Shaping a nanobody against a tapeworm NADH dehydrogenase subunit

A tyrosine on one of the target's helices sits in the middle of this binding site, with a lysine and a glutamate close by and an arginine on a loop near the start of the chain. The target is NADH dehydrogenase [ubiquinone] 1 alpha subcomplex subunit 2 from Hymenolepididae, possibly just one domain of it. The binder is a 114-residue nanobody. Nothing here is measured: every structure is a model, and every effect on binding is a computational judgement of the modelled interface.

Target sequence: MSSLPRLSGVKELRFLFSPVNASSAGLREFISKNYGGLKNINPNVQFMIREANNSPARIYARYAFGKEHMVSADGCSSTDILKKFYELNSV

Starting nanobody: QVQLVESGGGLVQAEGSLRLSCLVSGDVPRMILMGWYRQAPGKQREFVARIFDDDDIKYADSVRGRFTISKDNSKKTLYLQMGSLQPEDTAVYYCRLQQYDLYWGQGTQVTVSS

Modelled complex:
């Protein structure tokens, strides 16, 4: 599963994670492998990366009209996170 | 270009069964995430079921146990086996494919009479 999705409807993505905790390792790996590709495919989406000590791994998606959706990535593999990313296009 | 064409809809009595098909045509090397959605008159489109190419499946609570999603990669076809149909299942059913871009079918009408 190597294809990265175009994210219709998403205006902003914010990644939050620990720089060191094991529970964030999957999200760190996902970002390391896929961040560049995601930005290239989604040039109009604003991306923000935030590190915080002891932070659980989370992804926030902001949509039109101020709607926001939080997806937990804590303890998830990079592959699980890619699947969650695909599901951000749910209507 | 990629096109999704649903078929198998129709009129059926309550407690009946239908099998929907969605044929994917065009340059789609892998069907990464496919799903079924439905929209009843005057309501928003709602999730029914989805399947990843590794057979990771999820259902809406309202259809779990009654509907079965499956695919045939060699035929580039997604299926929805619908059993124990009720009038509240009446809707236009849409196929959705997600890989690089997001694609929708035109929909097929399912009408369940009491």
């Amino acid at each position: 599963m190597s294809s990265l999705p175009r994210l219709s409807g998403v205006k902003e993505l914010r990644f939050l994670f620990s720089p060191v905790n094991a529970s964030s390792a999957g999200l760190r790996e996902f970002i390391s492998k896929n961040y560049g590709g995601l930005k290239n495919i989604n040039p109009n989406v604003q991306f923000m990366i935030r590190e915080a000590n002891n932070s659980p791994a989370r992804i926030y998606a902001r949509y039109a009209f101020g709607k926001e959706h939080m997806v937990s990535a804590d303890g998830c593999s990079s592959t699980d996170i890619l699947k969650k990313f695909y599901e951000l296009n749910s209507v | 270009q990629v096109q999704l064409v649903e078929s198998g809809g129709g009129l059926v009595q309550a407690e009946g069964s239908l099998r929907l098909s969605c044929l994917v045509s065009g340059d789609v090397p892998r069907m990464i995430l496919m799903g079924w959605y439905r929209q009843a008159p005057g309501k928003q489109r709602e999730f029914v079921a989805r399947i990843f190419d590794d057979d990771d499946i999820k259902y809406a609570d309202s259809v779990r146990g009654r509907f079965t999603i499956s695919k045939d990669n060699s035929k580039k076809t997604l299926y929805l086996q619908m059993g124990s149909l009720q009038p509240e299942d009446t809707a236009v059913y849409y196929c959705r494919l997600q890989q690089y871009d997001l694609y929708w079918g035109q929909g097929t009408q399912v009408t369940v009479s009491s």

Numbering runs sequentially along each chain, not by an antibody scheme. Each round mutates the parent, the best design so far, and is compared with it. Mutated positions always belong to the nanobody, and their contact partners to the target.

At the start, the target's Tyr86 is surrounded by the nanobody's Ile32 and Leu33 from CDR1, Phe52 from CDR2 and Gln98 from CDR3. CDR2 also makes salt bridges to the target's Lys83 and Glu87, while CDR3 reaches its Arg6, Ile41 and Asn89.

Round 1 puts threonine in place of Asp56, a CDR2 residue salt-bridged to Lys83, and tryptophan in place of Leu102, which rests against Asn89 from CDR3. The pair is predicted to be severely damaging, and the parent stays. The model cannot place the variant reliably. Lost charge or added bulk could be responsible.

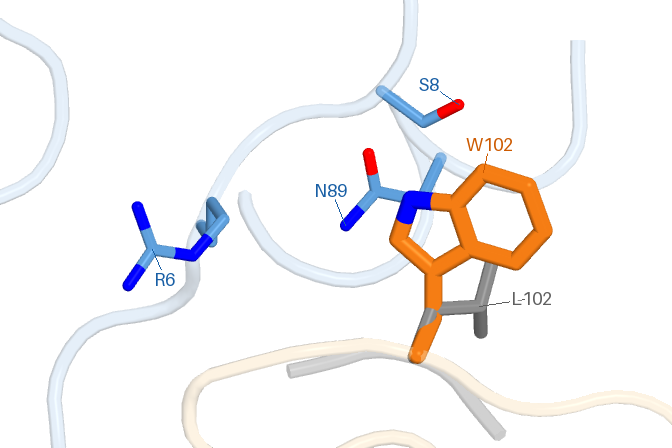
Tryptophan in place of Leu102 near the target's Arg6, Ser8 and Asn89, with the old side chain gray, the new one orange and target residues blue. These views use one predicted model apiece and draw its polar contacts as dashes; the text goes by what most predictions agree on, which may be fewer bonds.

Round 2 tries asparagine in place of Gln98, which lies against Tyr86 and hydrogen-bonds to its backbone. The variant is predicted to bind worse and is dropped. Its position on the target is uncertain. Asparagine offers the same amide on a chain one carbon shorter, so reach probably matters here.

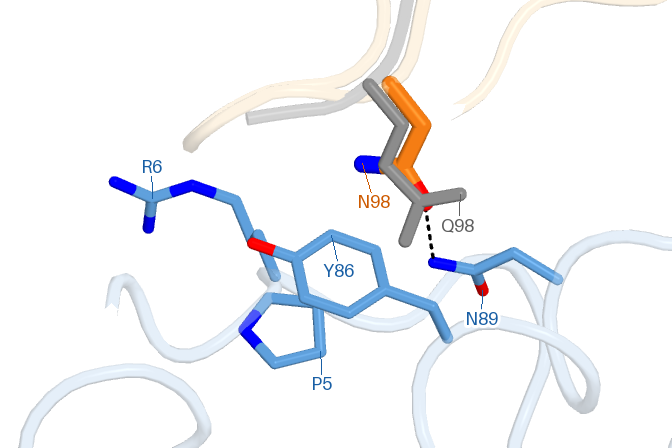
Asparagine in place of Gln98, with the target's Pro5, Arg6, Tyr86 and Asn89.

Round 3 has arginine in place of Tyr100. This CDR3 tyrosine touches Arg6 and Ile41 and hydrogen-bonds to Arg6, including a backbone-to-backbone bond. Predicted affinity increases, and this design becomes the parent. The backbone bond survives, but the packing goes and two positive charges now sit close together. These contacts do not explain the gain, though they suggest the ring is dispensable.

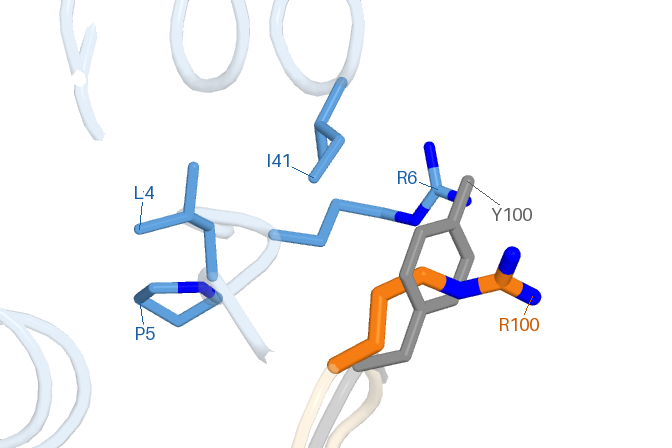
Arginine in place of Tyr100, with the target's Leu4, Pro5, Arg6 and Ile41.

Round 4 changes three consecutive residues: proline in place of Arg100, phenylalanine in place of Asp101 and proline in place of Leu102. In the parent, the first holds the backbone of Arg6, the second forms a salt bridge with its side chain, and the third now has no lasting contact. The result is a large predicted loss, so none is kept. No dependable complex emerges. Proline lacks a backbone NH and restricts loop shape, while phenylalanine cannot pair with a charge, and either could disturb the hold on Arg6.

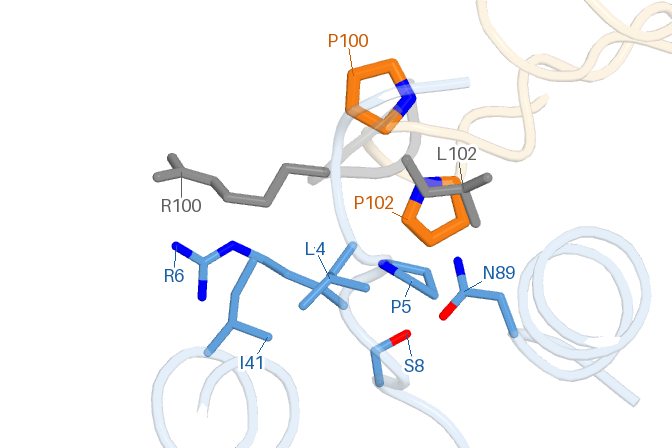
Proline in place of Arg100 and of Leu102, near the target's Arg6, Ser8, Ile41 and Asn89.

Round 5 combines valine in place of Ile32, which touches Tyr86, with phenylalanine in place of Arg100 and glycine in place of Asp101, both partners of Arg6. The design is predicted to bind far more weakly and is set aside. Val32 still meets Tyr86 and adds Met1, and Phe100 keeps the backbone bond while leaning on Arg6. Gly101, however, makes no regular contact, and the nanobody's Phe52 loses touch with Glu87. The missing salt bridge is a plausible cause, though it is not tested alone.

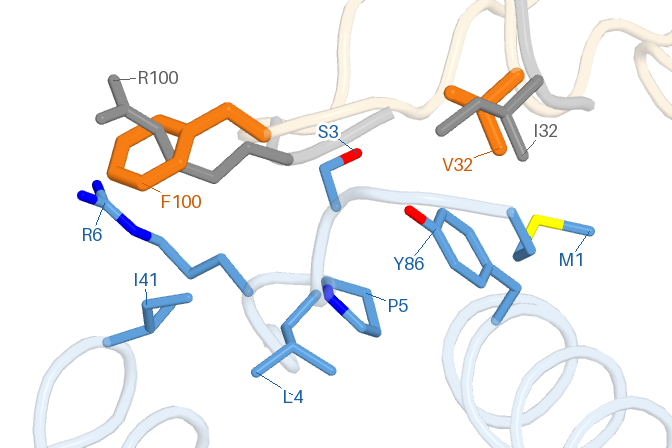
Phenylalanine in place of Arg100 and valine in place of Ile32, with the target's Met1, Arg6, Ile41 and Tyr86.

Round 6 uses phenylalanine in place of Arg50 in CDR2, tyrosine in place of Asp56 and asparagine in place of Asp101. The old residues form salt bridges with Glu87, Lys83 and Arg6, respectively. Predicted affinity decreases sharply, leaving the parent unchanged. The variant finds no convincing binding arrangement, perhaps because so much charge pairing disappears at once.

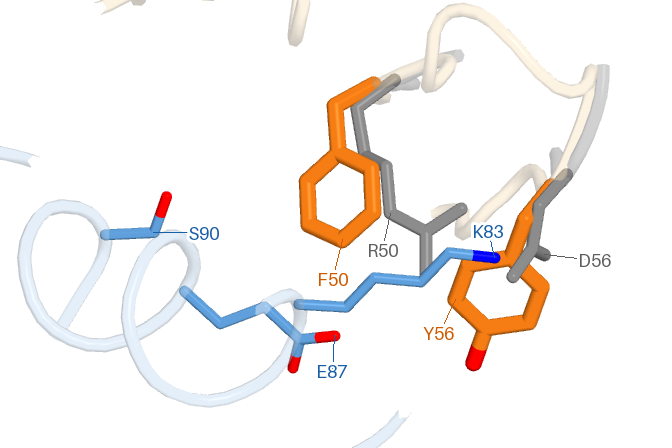
Phenylalanine in place of Arg50 and tyrosine in place of Asp56, with the target's Lys83, Glu87 and Ser90.

Round 7 brings tryptophan in place of Ile32, asparagine in place of Asp56 and leucine in place of Arg100, at positions that contact Tyr86, Lys83 and the Arg6 backbone, respectively. This set is predicted to bind much worse and is discarded. Its contacts cannot be read with confidence. Crowding beside Tyr86 and a lost charge beside Lys83 are both possible reasons.

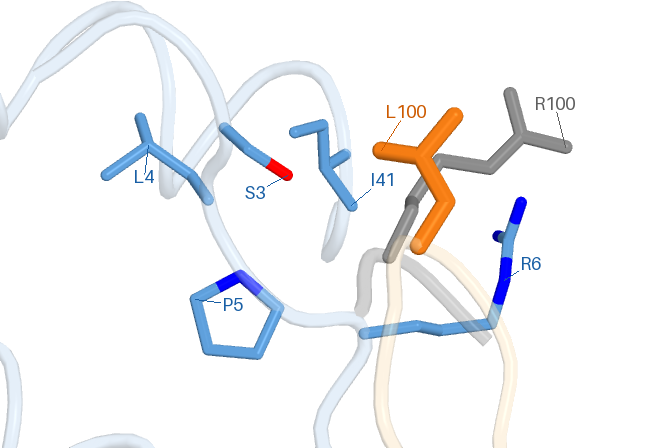
Leucine in place of Arg100, laid onto the parent's pose, with the target's Ser3, Pro5, Arg6 and Ile41.

Round 8 takes lysine in place of Arg30, a CDR1 residue that only grazes Ser2, histidine in place of Arg50, the partner of Glu87, and glutamine in place of Leu102, which has no consistent partner. Together they are predicted to be advantageous, and all three carry forward. Lys30 brushes Met1 and Ser2, His50 lies against Glu87, and Gln102 hydrogen-bonds to Ser8. The nanobody's Gln98 also gains a hydrogen bond to Asn89. The new polar contacts may account for the gain, and the salt bridge to Glu87 appears replaceable.

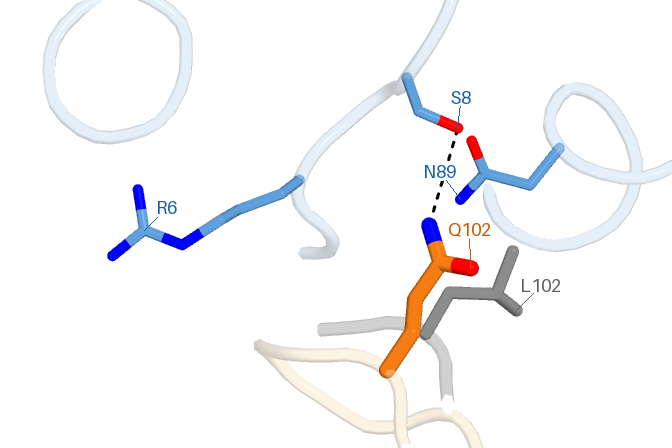
Glutamine in place of Leu102, with the target's Arg6, Ser8 and Asn89.

Round 9 tests leucine in place of Phe52, lysine in place of Arg96 and threonine in place of Asp101. Phe52 lies across Lys83, Tyr86 and Glu87, Arg96 in CDR3 hydrogen-bonds to the Asn89 backbone, and Asp101 pairs with Arg6. A steep predicted loss follows, and the parent stands. The model settles on no clear complex, and with three separate contacts altered, the blame cannot be assigned.

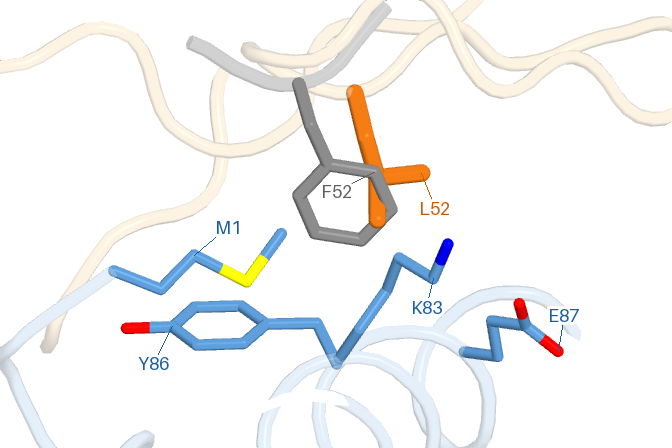
Leucine in place of Phe52, with the target's Met1, Lys83, Tyr86 and Glu87.

Round 10 pairs methionine in place of Arg100 with glutamate in place of Asp101. In this parent, Arg100 bonds through its backbone to Ser3 and Arg6, close to the latter's positive charge, and Asp101 retains its salt bridge. The mutations are predicted to be tolerated, with essentially no change, and are not adopted. Met100 keeps the Arg6 backbone bond and touches Ile41 but loses Ser3. Glu101 keeps the salt bridge and also packs along Arg6, suggesting that either acid can serve.

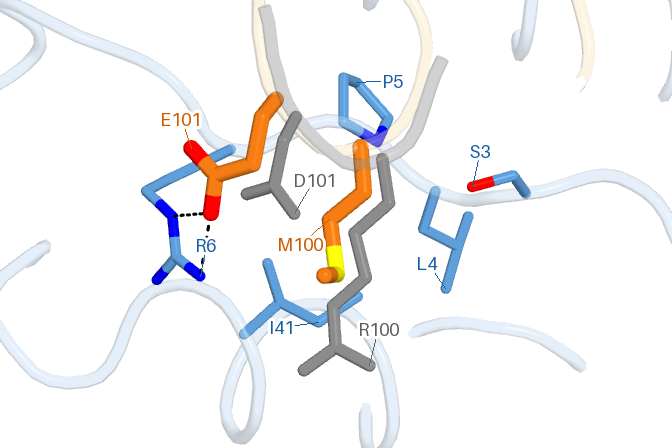
Methionine in place of Arg100 and glutamate in place of Asp101, with the target's Ser3, Arg6 and Ile41.

Round 11 makes a single mutation, isoleucine in place of Phe52, the ring spanning Lys83, Tyr86 and Glu87. It is predicted to be very damaging and is not retained. The nanobody no longer has a well-defined placement. Being hydrophobic seems insufficient here, probably because a branched chain cannot cover the helix as a flat ring does.

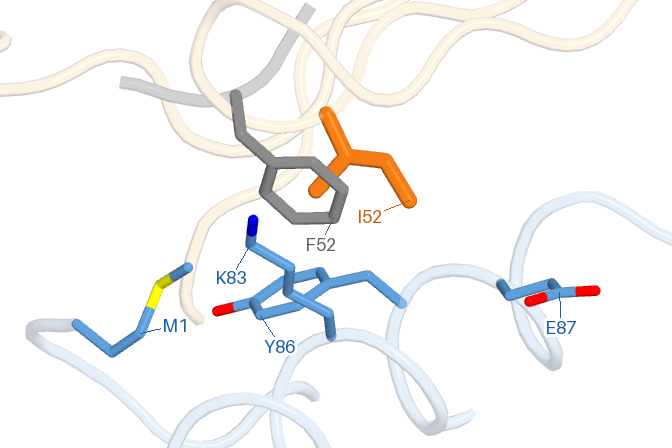
Isoleucine in place of Phe52, with the target's Met1, Lys83, Tyr86 and Glu87.

Round 12 introduces aspartate in place of Pro29, a CDR1 residue without a stable contact, and tryptophan in place of Asp53, which just skims Met1 from CDR2. The variant is predicted to bind more tightly and becomes the parent. Asp29 stays out of the interface, while Trp53 settles against Thr79 and Lys83. The added coverage of the helix is the likelier explanation, although an effect of Asp29 on loop shape cannot be excluded.

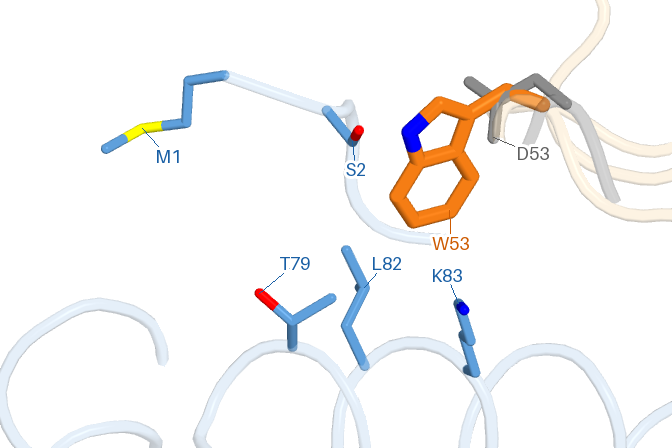
Tryptophan in place of Asp53, with the target's Met1, Thr79, Leu82 and Lys83.

Round 13 places aspartate in place of Phe52, again altering the contact with Lys83, Tyr86 and Glu87. Predicted affinity decreases greatly, and phenylalanine stays. The modelled arrangement is unreliable. An acid might seem a match for Lys83, but it gives up the ring's broad surface and would also sit near the negative Glu87.

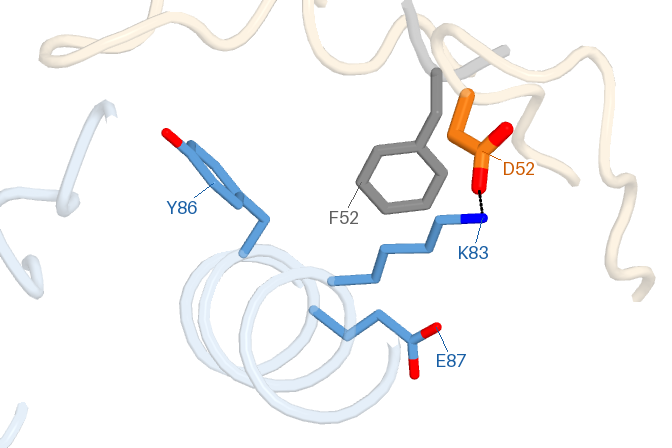
Aspartate in place of Phe52, with the target's Lys83, Tyr86 and Glu87.

Round 14 has valine in place of Ile32 and serine in place of Phe52, two residues that both press on Tyr86. The design is predicted to bind far worse and is rejected. No trustworthy contacts can be read. Given the single mutations at position 52, losing the ring may be explanation enough, and the part valine plays is unknown.

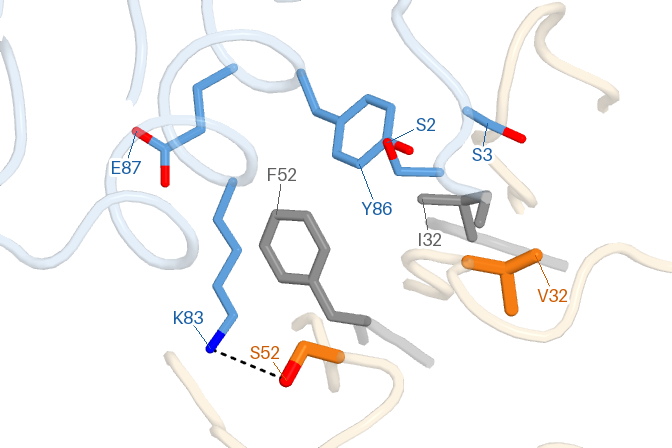
Serine in place of Phe52 and valine in place of Ile32, with the target's Lys83, Tyr86 and Glu87.

Round 15 sets isoleucine in place of Gln99, glutamine in place of Arg100 and glutamate in place of Asp101, all in CDR3. Gln99 has only glancing contact with Ser3, Pro5 and Tyr86, while the other two hold Arg6 by its backbone and its charge. This is a predicted gain, and all three enter the parent. Ile99 remains peripheral, Gln100 keeps the backbone bond and reaches Ile41, and Glu101 adds packing to its salt bridge. The extra packing may help, but round 10 makes similar contacts without a gain, so the contacts leave the difference unexplained.

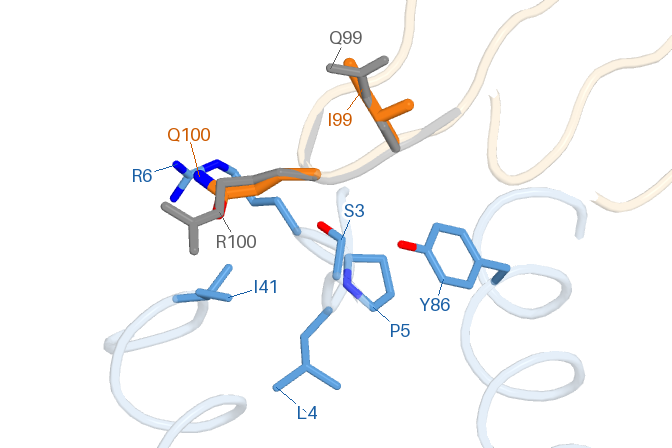
Glutamine in place of Arg100 and isoleucine in place of Gln99, with the target's Ser3, Pro5, Arg6, Ile41 and Tyr86.

Round 16 tries serine in place of Ile32 and glycine in place of Leu33, both against Tyr86, with tyrosine in place of Trp53, which covers Thr79 and Lys83. The variant is predicted to bind much more weakly, and the parent is kept. The model cannot position it with any certainty. All three side chains shrink, which probably strips nonpolar cover from the helix.

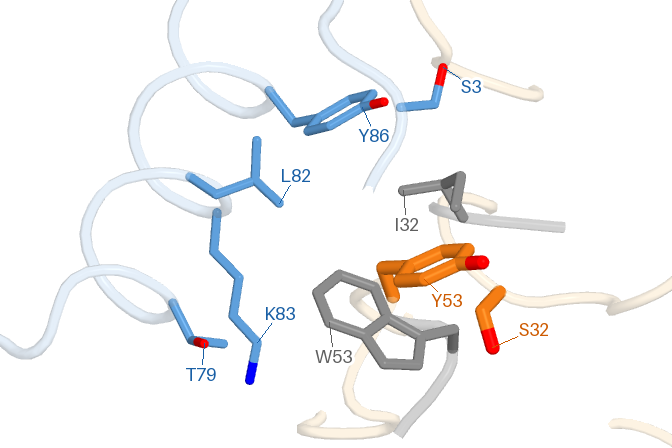
Tyrosine in place of Trp53 and serine in place of Ile32, laid onto the parent's pose, with the target's Thr79, Lys83 and Tyr86.

The best design overall comes from round 15. It carries Asp29, Lys30, His50, Trp53, Ile99, Gln100, Glu101 and Gln102, and is predicted to bind far better than the starting nanobody, with a confidently modelled interface.

Final nanobody: QVQLVESGGGLVQAEGSLRLSCLVSGDVDKMILMGWYRQAPGKQREFVAHIFWDDDIKYADSVRGRFTISKDNSKKTLYLQMGSLQPEDTAVYYCRLQIQEQYWGQGTQVTVSS

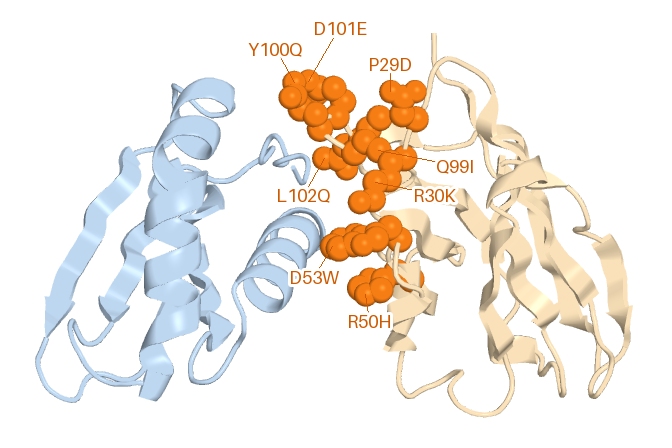
The whole final complex, with the target pale blue, the nanobody pale orange and side chains that differ from the start as orange spheres.

The predictions favor a binder that encloses the target's Tyr86 and spreads along its helix. The clearest preference is for phenylalanine at nanobody position 52, where isoleucine or aspartate alone brings a large predicted loss. Glutamine at 98 is favored over the shorter asparagine. Ile32 and Leu33 complete the nonpolar cover, and tryptophan at 53 extends it to the target's Thr79 and Lys83.

Around this core, the favored design sets Asp54 and Asp56 against the target's Lys83 and an acid at 101 against its Arg6. Position 100 accepts varied side chains, with the backbone bond to Arg6 kept in every well-defined model. Polar groups line the rim: the nanobody's His50 hydrogen-bonds to Glu87, Arg96 to Asn89 and Ser90, framework Tyr37 to Ser90, and Gln102 to Ser8. The predictions argue most directly against giving up the ring at 52 or shortening 98. They also disfavor neutralizing 56 or 101, shrinking the CDR1 residues beside Tyr86 and putting prolines at 100 and 102, although those mutations are only ever tested alongside others.